# Sequence changes in an antibody Fv modelled against a Methylocystaceae DNA-binding protein

Target, a DNA-binding protein from a Methylocystaceae bacterium (possibly a single domain): MYESKNKYASQKEKLFTLSERLEHGMLKPQEVWSLAGKAKTTFYEDVKAGKVVLRKIGLRSSGVYGPDAKRYIESCLSFVGD

Starting Fv: VH: EVKLHQSGAELVNPGASVKISCKAPGYTFTKHAMEWVKQRPGHGLEWIGEIDPGDGVTNYNEKFKDKATFTADTSSNTAYMQLSSLTSDDSAVYYCAKGVQIYWGQGTTVTVSS VL: DIELTQSPSSMYASLGERVTITCKASQDIDDFLNWFQQKPGKSPKTLIYHADLLGDGVPSRFSGSGSGQDYSLIISSLEFEDMGIYYCLQSYSITTTFGGGTKLELK

This is the structural model for those sequences.
């Protein structure tokens, strides 16, 4: 008989699905660059340029606000020219 | 090029206030948090807090929330920190720093005399 | 607050020597770890950010490694200009905290 008692995982998993987090939640930097098809170095160059903003919201110190992440990801995947 | 330029050294009386400026040309000021740090010999480095110039949101180290007040002027790309009710414990070098990659200002020495 | 413990607190090294400085966090900080250098009378200069990314204009002899709670700064071949104090900092939590520093002196 298996039973999970990981309250921290449970509270962490009260976080919305990826789709919901993109609409009104937070994403980790690694989630954003992976979804955007970018290397870590390229992502952090984009942060330096202001193309994507890291924020401290809620309990986490650094992440990307979901709607900002969605715009960034979409711009990276549908980029046409410069 | 990112170059943070802070206002000059301050010599002040106990109980007074000072306002340190940090000019931040060379990047999009509203897209990066501005950090404030205190350095004293024997006390290491202490994070005072930060401001997001884009929306004015601040985060203060609990230790400093009754001491420091942050503002930012997006028309001049300048962040400010005001220190109030100064005591000798406030004598230190204060730095501003741009977030993430952390570009540091040159520092502002505050000396509280008695 | 997240504590950062640097080791060693001070050290002597010779020109050309490989130098390793460590920083241990009191909890997992998910690579939100920076290294910076401060020379006497000067402002800090960032060397490494997000555990292993080289800062702008920083010589390639500097590198960072680690994950979770355990991080290292490496100087592959010490140069005279590398003397000074090295610090780690974490930005995982809302309150940024700093290591106690490592003073690096020429032997």

The site comprised a helical stretch of the target bearing Lys40, Tyr44 and Lys48, the strands and loops from Gly50 to Ser62, and Pro29. Binder residues are marked HC (heavy chain) or LC (light chain) and numbered sequentially along each chain; unmarked residues are the target's. All structures and binding outcomes were computed, not measured. Each variant was made from the best design so far, called the template.

1. HC Val100, which lay against Leu54, was changed to Gln, and LC Ser91, whose backbone hydrogen-bonded to Ser61, to Asp. Predicted binding remained comparable, and the template was kept. HC Gln100 still met Leu54, suggesting that a longer, polar side chain could serve there, while LC Asp91 only grazed Ser61.

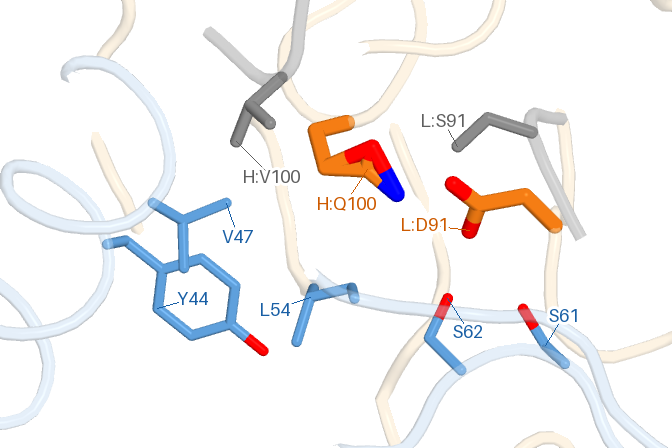
HC Val100 to Gln and LC Ser91 to Asp near Leu54 and Ser61, with old side chains gray, new ones orange and target residues blue. Only one of the repeated predictions is pictured each time, with dashes for its possible hydrogen bonds; the discussion ignores those that don't recur across predictions.

2. HC His32 and LC Tyr49 were both changed to Gln. The histidine had rested on Lys48 and hydrogen-bonded to its backbone, and the tyrosine had touched Tyr44. Introducing the pair gave looser predicted binding. The variant could not be placed reliably, but the loss of either ring may have weakened the hold on the helix.

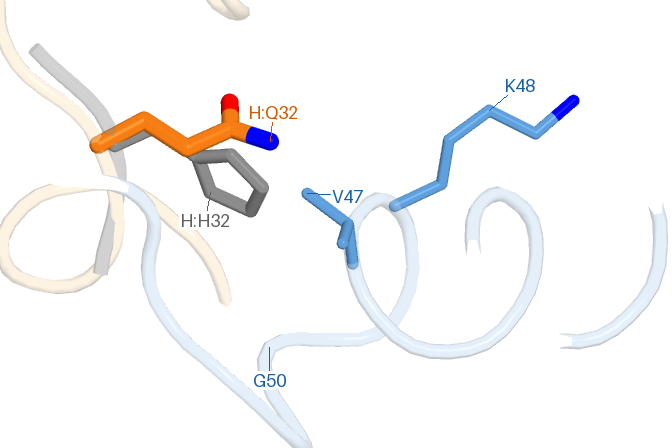
HC His32 to Gln, superimposed on the template's pose, beside Val47, Lys48 and Gly50.

3. HC His32 was changed to Asp, HC Asn59 to Ser and HC Gln101 to His. The first and last had contacted Lys48, while HC Asn59 had scarcely reached Lys56. This variant was predicted to be a far worse binder than the template. With no dependable pose the cause remained unclear, but an acid offered near Lys48 evidently did not suffice.

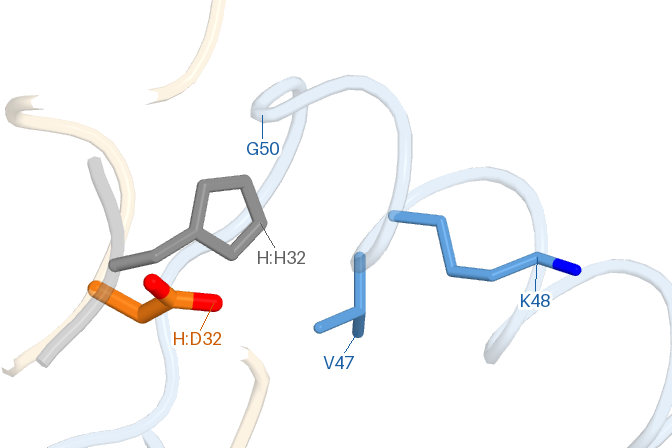
HC His32 to Asp, superimposed on the template's pose, beside Val47, Lys48 and Gly50.

4. HC His32, the partner of Lys48, was changed to Asn, and LC Ile94, whose backbone bonded to Lys56, to Gly. Modelled binding deteriorated, and the pose was again uncertain. Removal of the histidine, shared with variants 2 and 3, was the likelier cause.

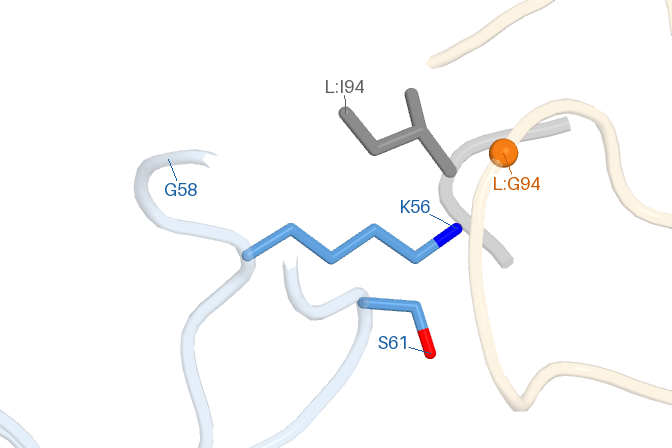
LC Ile94 to Gly, superimposed on the template's pose, beside Lys56, Gly58 and Ser61.

5. HC Asp52, salt-bridged to Arg55, was changed to Tyr, and LC Tyr92, whose backbone bonded to Ser61, to Glu. These changes gave tighter predicted binding, and the variant became the template. HC Tyr52 lay along Arg55 and bonded to the Lys56 backbone, and LC Glu92 paired with Lys28, although HC Glu50 lost its salt bridge to Lys56. Aromatic rings pack well against arginine, which may have outweighed the lost charge pairs, but neither change was tested alone.

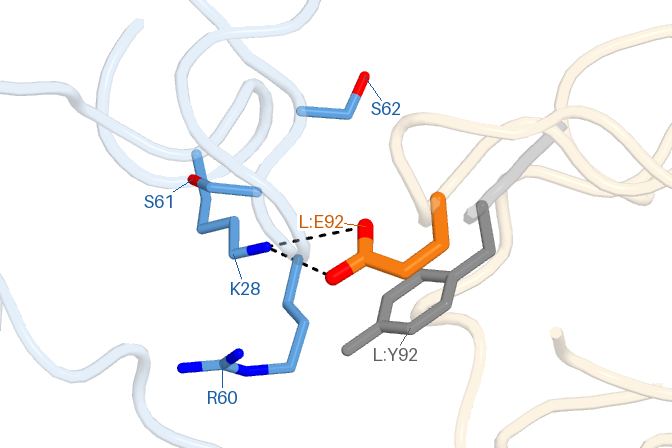
LC Tyr92 to Glu, with Lys28, Arg60, Ser61 and Ser62.

6. HC Val100, now against Tyr44, Val47 and Leu54, was changed to Gln, and LC Ile94, against Lys56, Gly58 and Leu59, to Gly. The variant was a better predicted binder than the template and replaced it. HC Gln100 retained Tyr44 and Leu54, LC Gly94 added a main-chain bond with Leu59, and LC Glu92 gained a bond to Ser61. Glycine may have let the loop fit the target backbone more closely. Both changes had appeared earlier without a gain, so context seemed to matter.

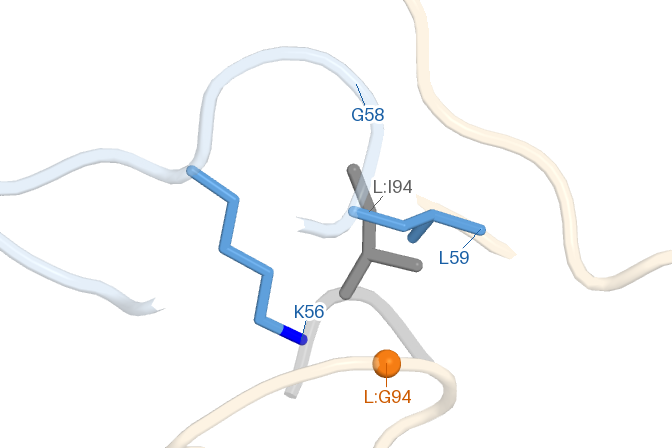
LC Ile94 to Gly, with Lys56, Gly58 and Leu59.

7. HC His32, still on Lys48, was changed to Asn, and LC Ser93, which skimmed Leu59, Arg60 and Ser61, to Gly. Predicted binding declined. HC Asn32 made no lasting contact, and LC Gly93 took over the backbone bond to Lys56 from LC Gly94. The lost grip on Lys48 was the more probable cause.

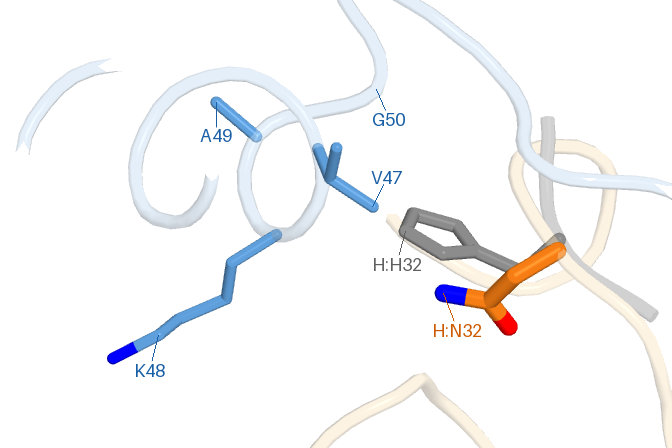
HC His32 to Asn, with Val47, Lys48, Ala49 and Gly50.

8. HC His32, on Lys48, was changed to Phe; LC Leu53, on Lys40, Thr41 and Tyr44, to Asn; and LC Thr96, hydrogen-bonded to Lys56, to Lys. Together they gave far looser predicted binding and no trustworthy pose. Any could have contributed: the phenylalanine ring lacks histidine's hydrogen bonding, asparagine offers little nonpolar surface, and lysine might repel Lys56.

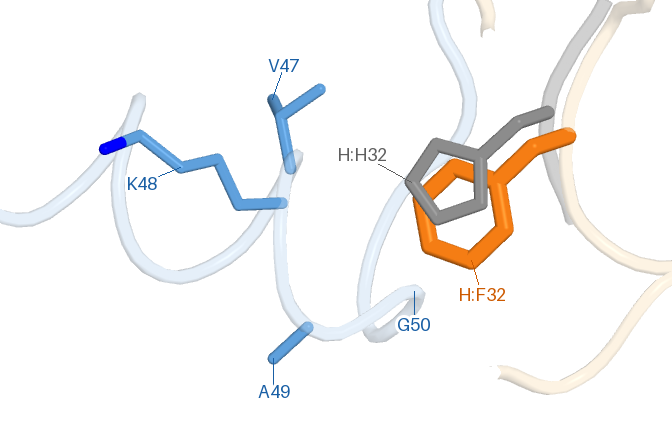
HC His32 to Phe, superimposed on the template's pose, beside Val47, Lys48 and Gly50.

9. HC Glu50, marginally touching Lys56, was changed to Asp, and HC Tyr52, which engaged Arg55 and the Lys56 backbone, to Met. The variant was predicted to bind about as well as the template, which was retained. HC Asp50 had no stable contact, while HC Met52 lay against Val53 and Arg55, perhaps compensating for the lost hydrogen bond.

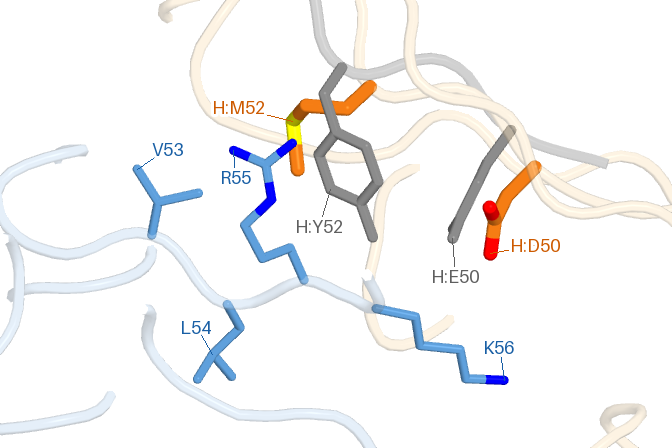
HC Tyr52 to Met and HC Glu50 to Asp, with Val53, Arg55 and Lys56.

10. LC Phe32, against Pro29 and Ser62, was changed to Asn, and LC Gly94, backbone-bonded to Lys56 and Leu59, to Arg. Computed binding deteriorated. LC Asn32 lost steady contact, LC Arg94 bonded to the Gly58 backbone in place of Leu59, and LC Glu92 lost its main-chain bond with Ser62. Both the missing ring and the altered loop bonding plausibly contributed.

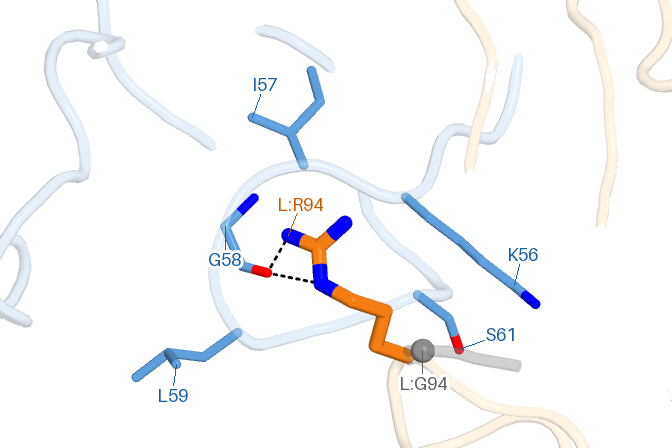
LC Gly94 to Arg, with Lys56, Gly58 and Leu59.

11. HC Lys31, against Gly50 and Val53, was changed to Met, and LC Asp56, salt-bridged to Lys48, to Glu. Introducing these loosened predicted binding. Both new residues kept the same partners, so the contacts did not explain the result.

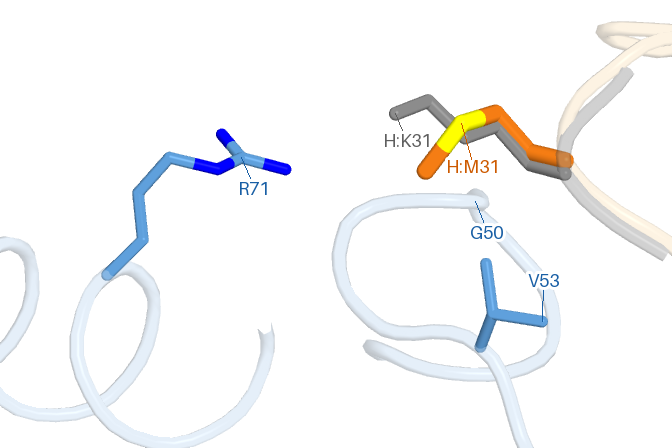
HC Lys31 to Met, with Gly50, Val53 and Arg71.

12. HC Tyr52, on Arg55 and the Lys56 backbone, was changed to Met, and HC Asn59, on Leu59, to Asp. The variant was a worse predicted binder than the template. HC Met52 sat as in variant 9, HC Asp59 left Leu59 to pair with Arg60, and LC Glu92 traded its Ser61 bond for a salt bridge with Lys28. Since methionine had been tolerated earlier, suspicion fell on HC Asp59, despite its charge pair.

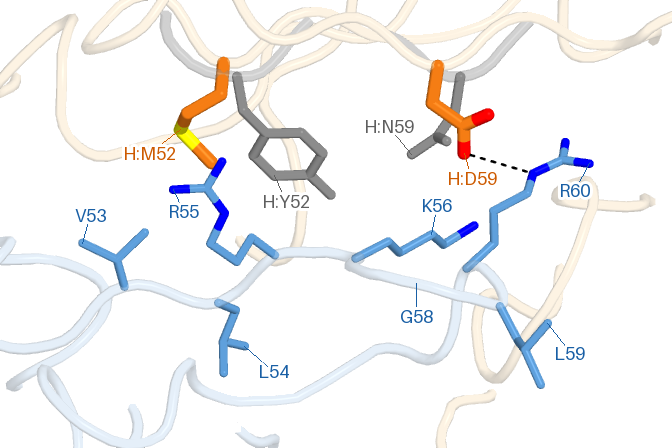
HC Tyr52 to Met and HC Asn59 to Asp, with Val53, Arg55, Leu59 and Arg60.

13. LC His50, which packed and hydrogen-bonded with Lys40 and Tyr44, was changed to Tyr, and LC Asp52, paired with Lys40, to Glu. Predicted binding weakened. LC Tyr50 touched Tyr44 and Leu54 without those hydrogen bonds, and LC Tyr49 lost Tyr44. LC Glu52 kept its salt bridge and LC Asp31 added another to Lys40, so the histidine was probably the costlier loss.

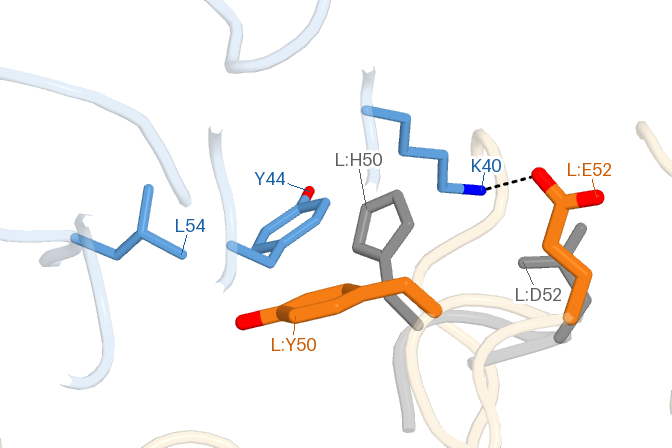
LC His50 to Tyr and LC Asp52 to Glu, with Lys40, Tyr44 and Leu54.

14. HC Tyr52, on Arg55 and the Lys56 backbone, was changed to Glu, and LC Phe32, on Pro29 and Ser62, to Tyr. The result was much looser modelled binding. HC Glu52 hardly reached Arg55 or Lys56. LC Tyr32 kept its packing and bonded to the Ser62 backbone, but LC Ser91 and LC Glu92 lost backbone bonds to Ser62, and HC His32 lost its bond to Lys48. Uncovering Arg55, competition for Ser62, or both may have been responsible.

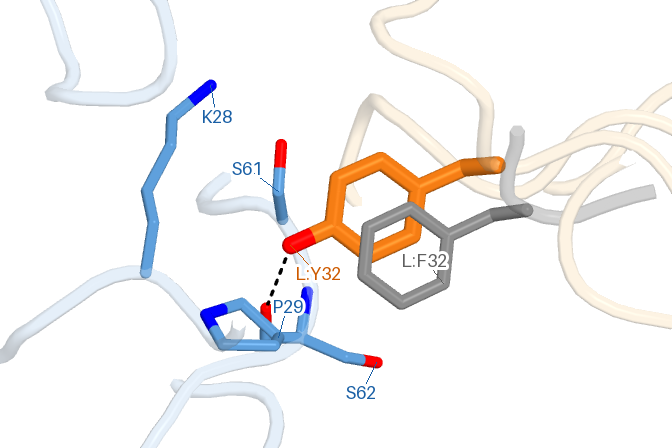
LC Phe32 to Tyr, with Pro29, Ser61 and Ser62.

15. HC Gly99, which had no stable contact, was changed to Lys; LC Glu92, bonded to Ser61 and Ser62, back to Tyr; and LC Ser93, at the fringe of Leu59 to Ser61, to Gly. The variant was a better predicted binder and became the template. LC Tyr92 spread over Arg60, Ser61 and Ser62, LC Gly93 made a backbone bond to Lys56, and HC Trp47 and HC Glu50 closed against Lys56. The added packing may have offset the positive charge of HC Lys99 near Lys56, although individual contributions were unresolved.

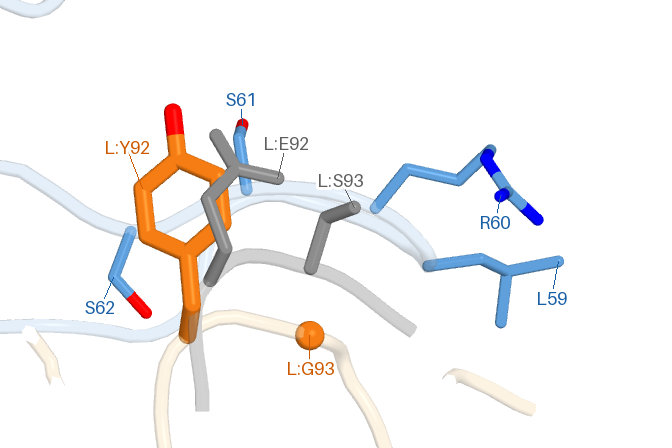
LC Glu92 to Tyr and LC Ser93 to Gly, with Leu59, Arg60, Ser61 and Ser62.

16. HC Tyr52, now covering Val53 and Arg55 and bonded to the Leu54 backbone, was changed back to Asp, and LC Asp52, paired with Lys40, to Asn. Predicted binding deteriorated sharply, and no reliable pose emerged. Losing aromatic packing and a salt bridge together was a plausible explanation.

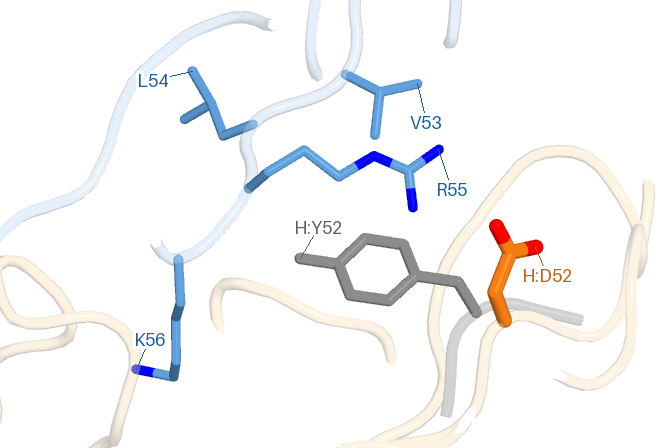
HC Tyr52 to Asp, superimposed on the template's pose, beside Val53, Leu54 and Arg55.

Variant 15 was the best overall, predicted to bind far better than the starting Fv, with moderate confidence in its modelled interface. It carried HC Asp52 to Tyr, HC Gly99 to Lys, HC Val100 to Gln, LC Ser93 to Gly and LC Ile94 to Gly.

Final Fv: VH: EVKLHQSGAELVNPGASVKISCKAPGYTFTKHAMEWVKQRPGHGLEWIGEIYPGDGVTNYNEKFKDKATFTADTSSNTAYMQLSSLTSDDSAVYYCAKKQQIYWGQGTTVTVSS VL: DIELTQSPSSMYASLGERVTITCKASQDIDDFLNWFQQKPGKSPKTLIYHADLLGDGVPSRFSGSGSGQDYSLIISSLEFEDMGIYYCLQSYGGTTTFGGGTKLELK

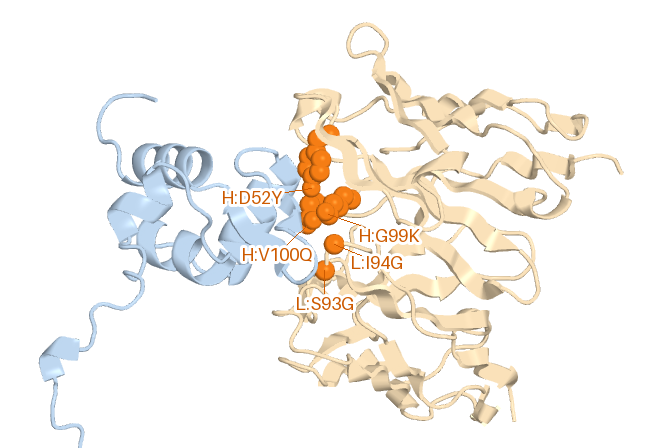
The final complex, with the target pale blue, the binder pale orange and side chains differing from the start as orange spheres.

On the target's helix, the predictions favored rings that also hydrogen-bond: HC His32 at Lys48, and LC His50 at Lys40 and Tyr44. Short acids, LC Asp31, LC Asp52 and LC Asp56, paired with those lysines. On the strands and loops, they favored broad packing surfaces, with Tyr (or possibly Met) at HC 52 over Arg55, LC Phe32 at Pro29 and Ser62, and LC Tyr92 along Arg60 to Ser62. Glycines at LC 93 and LC 94 suited backbone bonding to Lys56 and Leu59.

The predictions disfavored every variant that replaced HC His32, LC His50 or LC Phe32, or returned an acid to HC 52, although these changes always came with others. Despite the site's many basic residues, extra negative charge was no dependable gain, and was best avoided where it cost packing or backbone hydrogen bonds.